# Antibody Fv variants against a Trifolium TF-B3 domain-containing protein

The site on this Trifolium TF-B3 domain-containing protein posed a mixed chemical problem. Exposed aromatic and aliphatic side chains lay among serines, backbone polar groups and basic residues, so a binder had to cover nonpolar surface without leaving nearby polar groups unsatisfied. All structures and outcomes described here were computed predictions, plausible but not checked by experiment.

Target sequence: MHVPPYFVGDLSDELDDLAYTHDDRFFDLSCEKTLNYFDVSSGYLLLPFDGFGEYAFHQTCTSIKLVDDCGNVWFCSLISVTFPCKHFKIGGQWSRLVAARRLTVGSVITFGAQPDANNETLYLILDP

Starting Fv: VH: QVQLVQSGAELKKPGASVKLSCKASGYTFTEFAISWVKQATGQGLEWIGEIFAGINLVYYNEKFKGRATLTADKSTSTAYMELRSLRSEDSAVYFCARELSAGRLDIWGTGTTVTVSS VL: DIQMTQSPSSLSASVGDRVTITCKASDHVFDDLAWYQQKPGQAPRLLISGASDLATGVPSRFSGSGTGKDYTLTISSLQPEDFATYYCQQGAGEQTTFGGGTKVEIK

The prefixes H: and L: mark the binder's heavy and light chains, and unprefixed residues belong to the target. Numbering is sequential along each chain and follows no antibody scheme. Each variant was made from, and compared with, the best design so far, called the parent sequence.

Variant 1. H:Leu100→Phe + L:Glu94→Leu replaced a CDR-H3 leucine that grazed Ser41 and Ser42 and a CDR-L3 glutamate that lay against Ile79. Predicted binding was improved, and both mutations were carried forward. L:Leu94 kept the Ile79 contact, H:Phe100 only brushed Ser41, and CDR-H3 gained backbone hydrogen bonds to Ser41 and Ser42. Leucine probably suited the nonpolar Ile79 better than a carboxylate did, although neither mutation was tested alone.

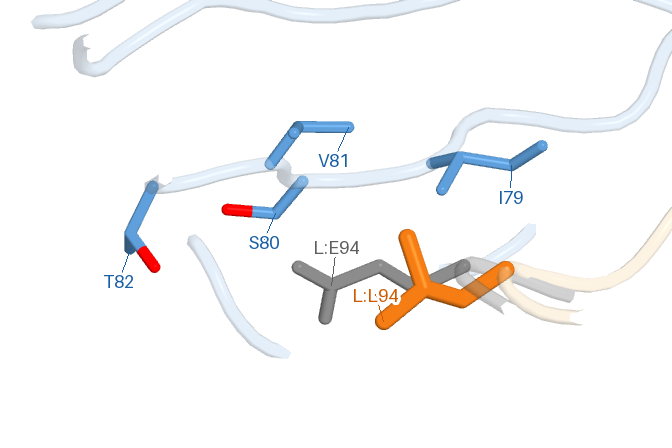
L:Glu94→Leu beside Ile79 and Val81, with the old side chain gray, the new one orange and target residues blue. Throughout, dashed lines are the polar contacts of just the one model drawn; some don't hold up in repeat predictions, and the text doesn't count them.

Variant 2. In H:Glu99→Lys + L:Gly91→His, the original glutamate lightly touched Ser41 and Ser42, and the glycine backbone hydrogen-bonded to Tyr44. The pair was expected to reduce affinity and was dropped. The Tyr44 bond survived and H:Lys99 made only marginal contacts, but CDR-L1 lost interactions with Phe75, Gln93 and Arg96, suggesting a shift of the light chain.

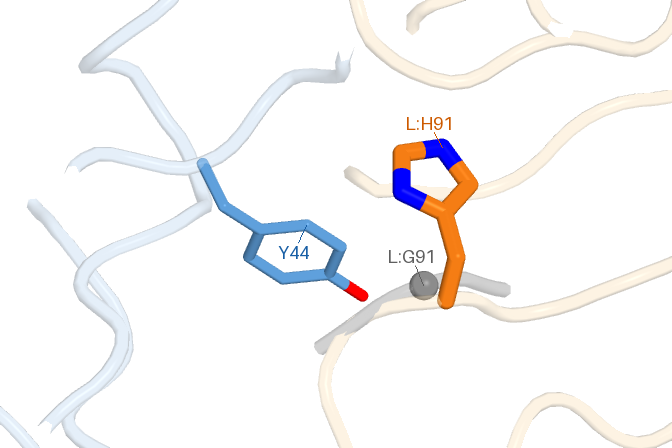
L:Gly91→His beside Tyr44.

Variant 3. L:Ala51→Gln + L:Gly93→Ile enlarged small residues at the edges of Arg96 and Ile79, respectively. Predicted binding was sharply reduced, and the parent sequence stood. The Fv could not be placed reliably on the target, leaving no contacts to explain the loss.

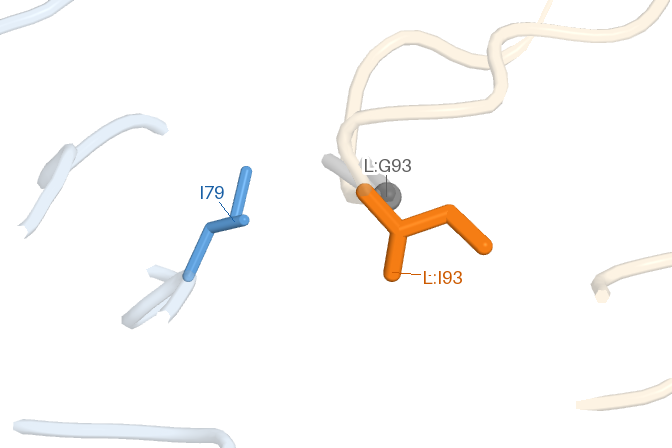
L:Gly93→Ile near Ile79.

Variant 4. L:Gly93→Leu + L:Leu94→Phe changed adjacent CDR-L3 residues, the first skimming Ile79 and the second resting on it. The combination was predicted to destabilize the complex strongly and was discarded. Neither new side chain packed closely, and H:Glu31 lost its hydrogen bond to Tyr37. The bulkier loop may have fitted poorly against the target strand.

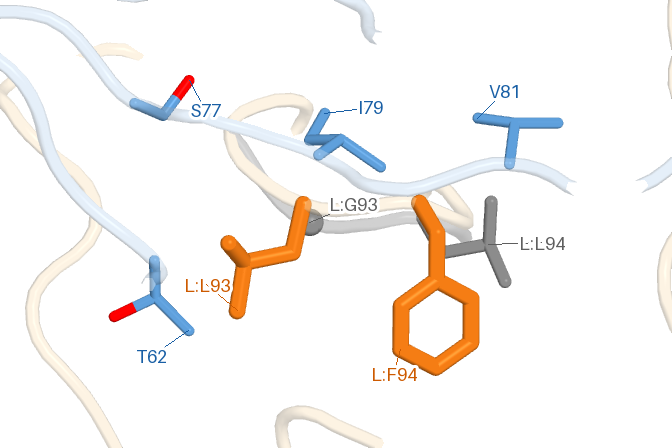
L:Gly93→Leu + L:Leu94→Phe with Thr62, Ser77, Ile79 and Val81.

Variant 5. H:Phe52→Arg + H:Phe100→Ile removed a CDR-H2 ring packed against Tyr37 and Phe38 and a CDR-H3 ring that grazed Ser41. Predicted binding was greatly reduced, so neither mutation was kept. H:Arg52 still met Phe38 but lay close to Lys89, while H:Leu57 and H:Tyr59 lost their Phe38 contacts. Repulsion between the positive charges was a likely contributor.

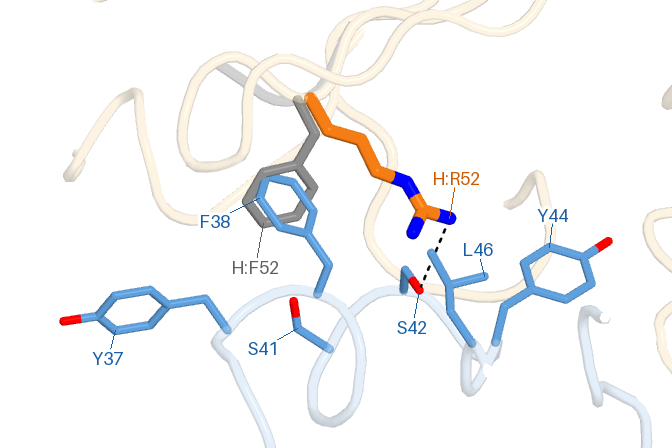
H:Phe52→Arg with Tyr37, Phe38 and Tyr44.

Variant 6. H:Leu57→Phe + H:Phe100→Val + L:Ala92→Leu altered a leucine seated on Phe38, a phenylalanine bordering Ser41 and an alanine bordering Ser77 and Ile79. The set was expected to reduce affinity severely and was rejected. No dependable binding geometry emerged, so crowding by the larger side chains remained a conjecture.

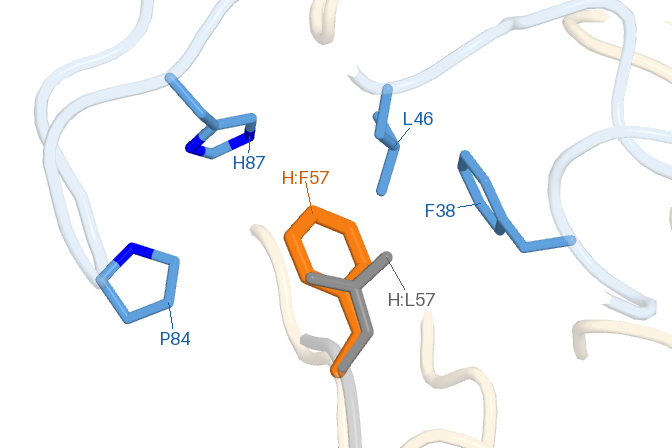
H:Leu57→Phe laid onto the parent sequence's pose, with Phe38, Leu46, Pro84 and His87.

Variant 7. H:Phe32→Tyr + L:Gly93→Trp replaced a CDR-H1 ring lying against Ser41 and the glycine beside Ile79. Predicted binding was much reduced, and the parent sequence was retained. H:Tyr32 kept the Ser41 contact, L:Trp93 reached Thr62, and the L:Ala92 backbone bonded to Ser77. These gains did not explain the result, but the loop may have needed glycine's backbone freedom.

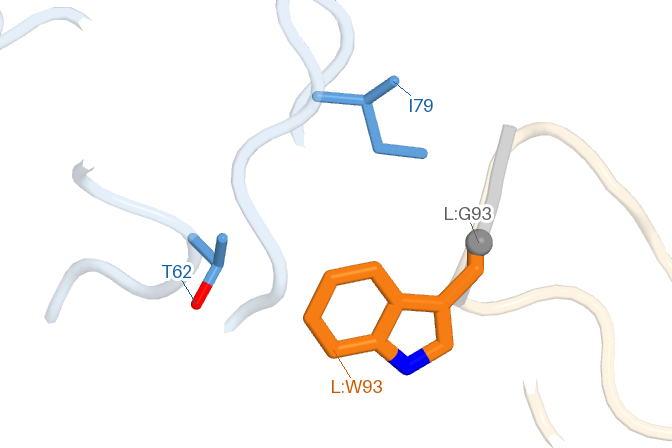
L:Gly93→Trp with Thr62 and Ile79.

Variant 8. H:Glu99→Gln + H:Arg104→Ala neutralized a glutamate that brushed Ser41 and Ser42 and an arginine with no persistent target contact. The pair was predicted to stabilize the complex and entered the parent sequence. H:Gln99 hydrogen-bonded to the Ser42 backbone and L:Asp53 formed a salt bridge with Arg96, although some CDR-H3 backbone bonds were lost. Unlike a carboxylate, an amide can donate a hydrogen bond to a carbonyl, which may have helped. An indirect contribution from H:Ala104 could not be excluded.

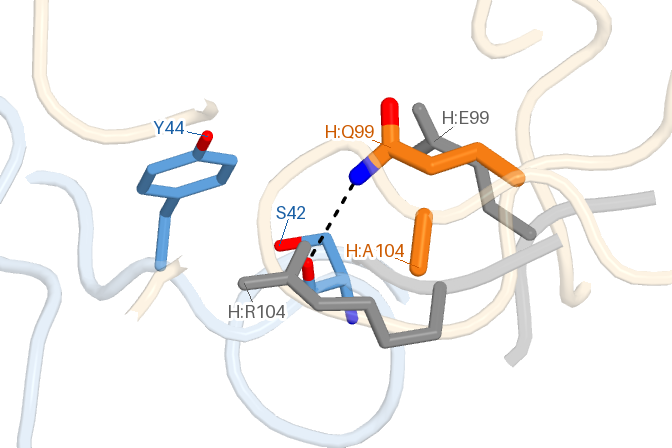
H:Glu99→Gln + H:Arg104→Ala with Ser42 and Tyr44.

Variant 9. Before H:Phe32→Tyr + H:Ser101→Asn + L:Leu94→Phe, the phenylalanine grazed Ser41, the serine skirted Ser41 to Gly43 and Ser95, and the leucine covered Ile79 and Val81. Predicted binding was essentially unchanged, and the mutations were not adopted. H:Tyr32 had no lasting contact, H:Asn101 stayed peripheral, and L:Phe94 packed only against Val81. Tolerance of L:Phe94 and H:Tyr32 here suggested that replacing L:Gly93 had been the main liability in variants 4 and 7.

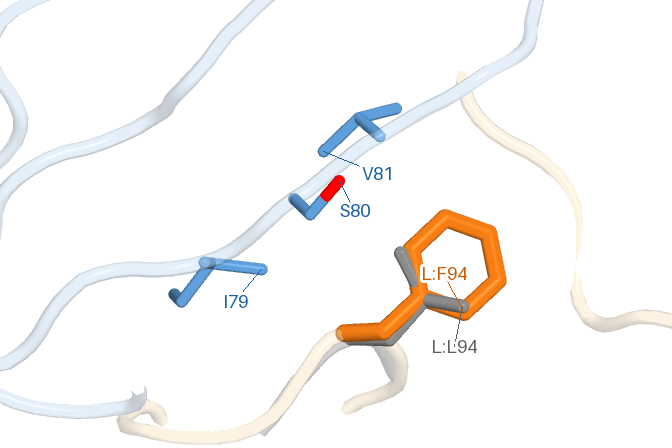
L:Leu94→Phe with Ile79, Ser80 and Val81.

Variant 10. H:Ile55→Leu + L:Gly93→Met exchanged an isoleucine lying on Asn36 and Phe38 and the glycine next to Ile79. Predicted binding was reduced, and both were set aside. H:Leu55 kept Phe38 but lost Asn36, while L:Met93 hardly engaged Ile79 and L:Leu94 no longer packed against it. Either loss of packing could have been responsible.

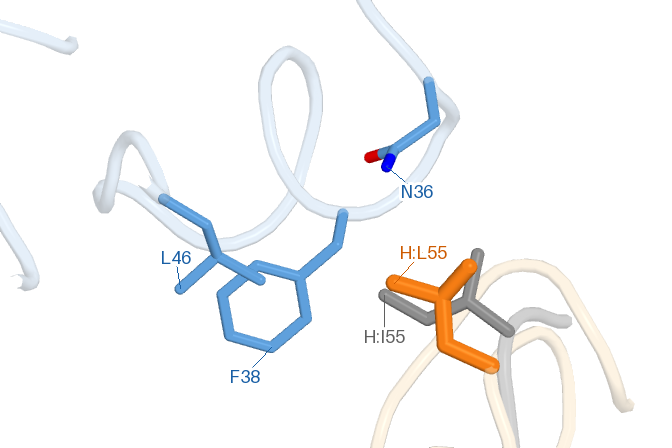
H:Ile55→Leu with Asn36, Phe38 and Leu46.

Variant 11. H:Phe52→Leu + L:Leu94→Val trimmed the ring contacting Tyr37 and Phe38 and the leucine spanning Ile79 and Val81. Expected affinity stayed about the same, and the parent sequence was kept. H:Leu52 retained Phe38 and L:Val94 retained Ile79, suggesting that smaller nonpolar side chains sufficed at both positions.

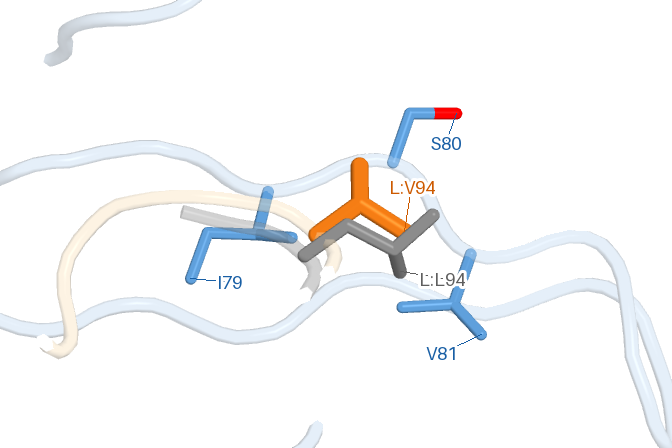
L:Leu94→Val with Ile79, Ser80 and Val81.

Variant 12. H:Ala102→Met + L:Gly91→Val affected residues that hydrogen-bonded through their backbones, the alanine to Ser42 and Tyr44 and the glycine to Tyr44. The mutations were predicted to destabilize the complex markedly and were dropped. H:Met102 lay against Arg96 and gave up the alanine's bonds, although H:Gly103 gained a bond to Ser42 and L:Val91 still held Tyr44. Displacement of CDR-H3 or strain at the former glycine was plausible.

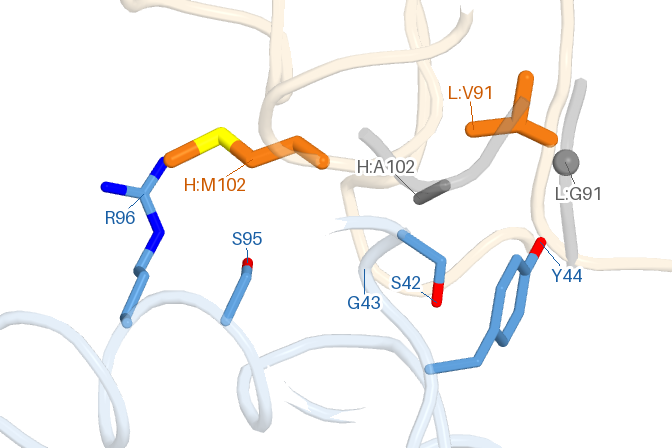
H:Ala102→Met + L:Gly91→Val with Ser42, Tyr44 and Arg96.

Variant 13. H:Phe52→Val + H:Ser101→Thr + L:Thr96→Trp changed the ring on Tyr37 and Phe38, the serine skirting Ser41 to Gly43 and Ser95, and a CDR-L3 threonine without stable target contact. The set was expected to enhance affinity and was carried forward. L:Trp96 packed against Tyr44, which also gained a hydrogen bond from the H:Gly103 backbone. H:Val52 kept Phe38, and H:Thr101 remained peripheral. The new aromatic contact offered a reasonable explanation, but its effect was not isolated.

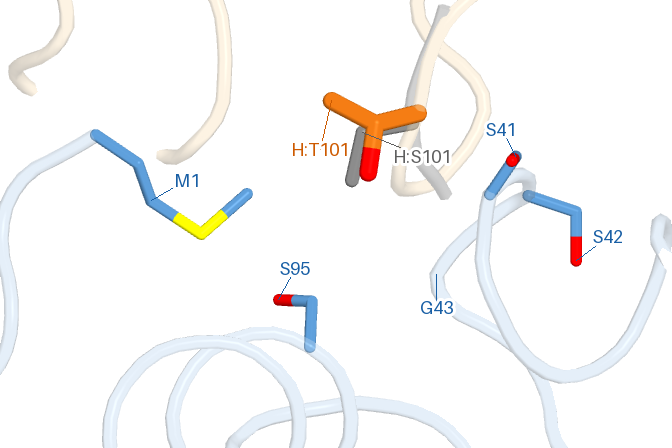
H:Ser101→Thr with Ser41, Ser42, Gly43 and Ser95.

Variant 14. H:Val52→Met + L:Asp53→Trp replaced the valine on Phe38 and the CDR-L2 aspartate paired with Arg96. Predicted binding was reduced, leaving the parent sequence in place. H:Met52 still contacted Phe38 and L:Trp53 lay against Arg96, but that salt bridge disappeared, as did CDR-H3 backbone bonds to Ser42 and Tyr44. These losses apparently outweighed a new salt bridge between H:Glu50 and Lys89.

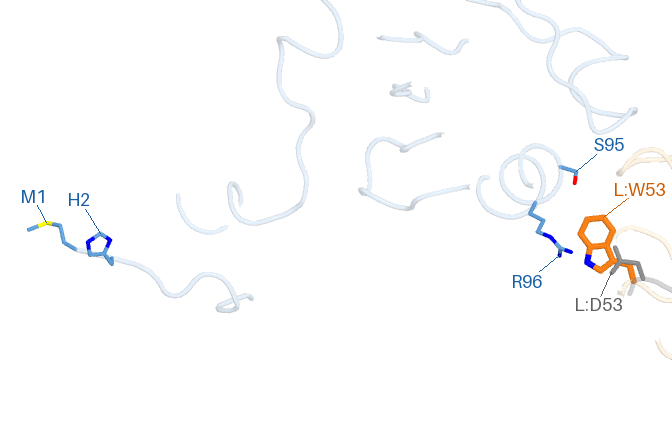
L:Asp53→Trp with Ser95 and Arg96.

Variant 15. H:Leu57→Ile + H:Tyr59→Phe + H:Thr101→Lys altered a leucine on Pro84 and His87, a tyrosine that contacted Val81 and hydrogen-bonded to His87, and the threonine bordering Ser41 to Gly43 and Ser95. Predicted binding was greatly reduced, and the set was rejected. H:Ile57 kept Pro84 and H:Phe59 kept Val81, but both lost His87, while H:Lys101 made only glancing contacts. Disengagement from His87 probably contributed, though the added charge may also have mattered.

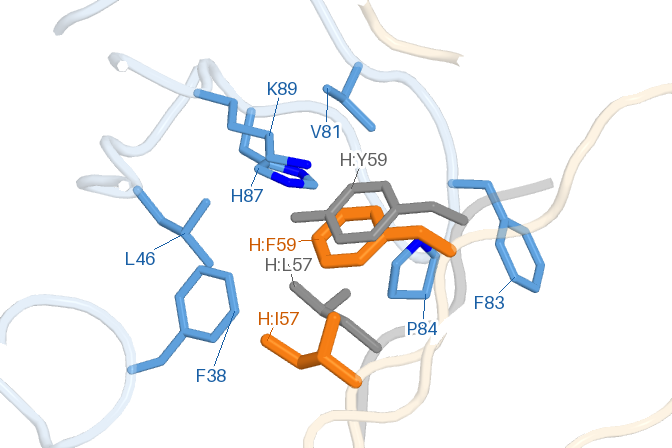
H:Leu57→Ile + H:Tyr59→Phe with Val81, Pro84, His87 and Lys89.

Variant 13 was the best design overall, with predicted binding greatly improved over the start. It carried H:Phe52→Val + H:Glu99→Gln + H:Leu100→Phe + H:Ser101→Thr + H:Arg104→Ala + L:Glu94→Leu + L:Thr96→Trp.

Final Fv: VH: QVQLVQSGAELKKPGASVKLSCKASGYTFTEFAISWVKQATGQGLEWIGEIVAGINLVYYNEKFKGRATLTADKSTSTAYMELRSLRSEDSAVYFCARQFTAGALDIWGTGTTVTVSS VL: DIQMTQSPSSLSASVGDRVTITCKASDHVFDDLAWYQQKPGQAPRLLISGASDLATGVPSRFSGSGTGKDYTLTISSLQPEDFATYYCQQGAGLQWTFGGGTKVEIK

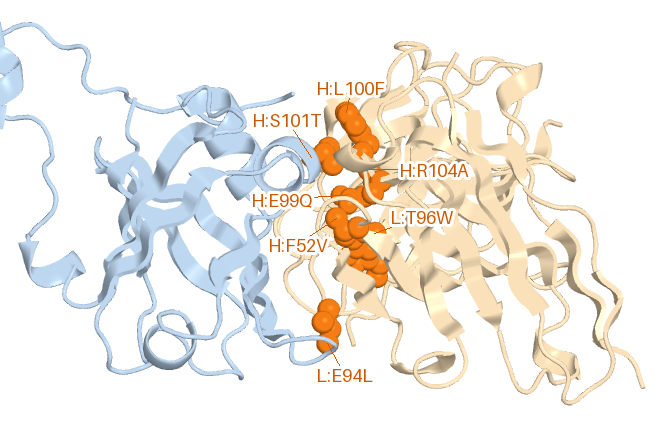
The final complex, with the target pale blue, the binder pale orange and side chains that differ from the start as orange spheres.

The predictions favored nonpolar cover for the target's exposed hydrophobic groups: H:Val52 and H:Ile55 on Phe38, L:Leu94 on Ile79 and Val81, and L:Trp96 on Tyr44. Positions H:52 and L:94 accepted several sizes of nonpolar side chain. The favored polar partners were an amide at H:99 for the Ser42 backbone, a carboxylate at L:53 for Arg96, and a tyrosine at H:59 for His87, flanked by H:Leu57. Small residues were preferred at H:102 and L:91, whose backbones bonded to Ser42 and Tyr44, respectively.

Because mutations were always combined, these preferences remained inferences. The predictions argued against enlarging H:Ala102 or L:Gly91, placing positive charge near Lys89, or giving up the polar contacts to His87 and Arg96. Most consistently, they disfavored replacing L:Gly93, even though it scarcely touched the target.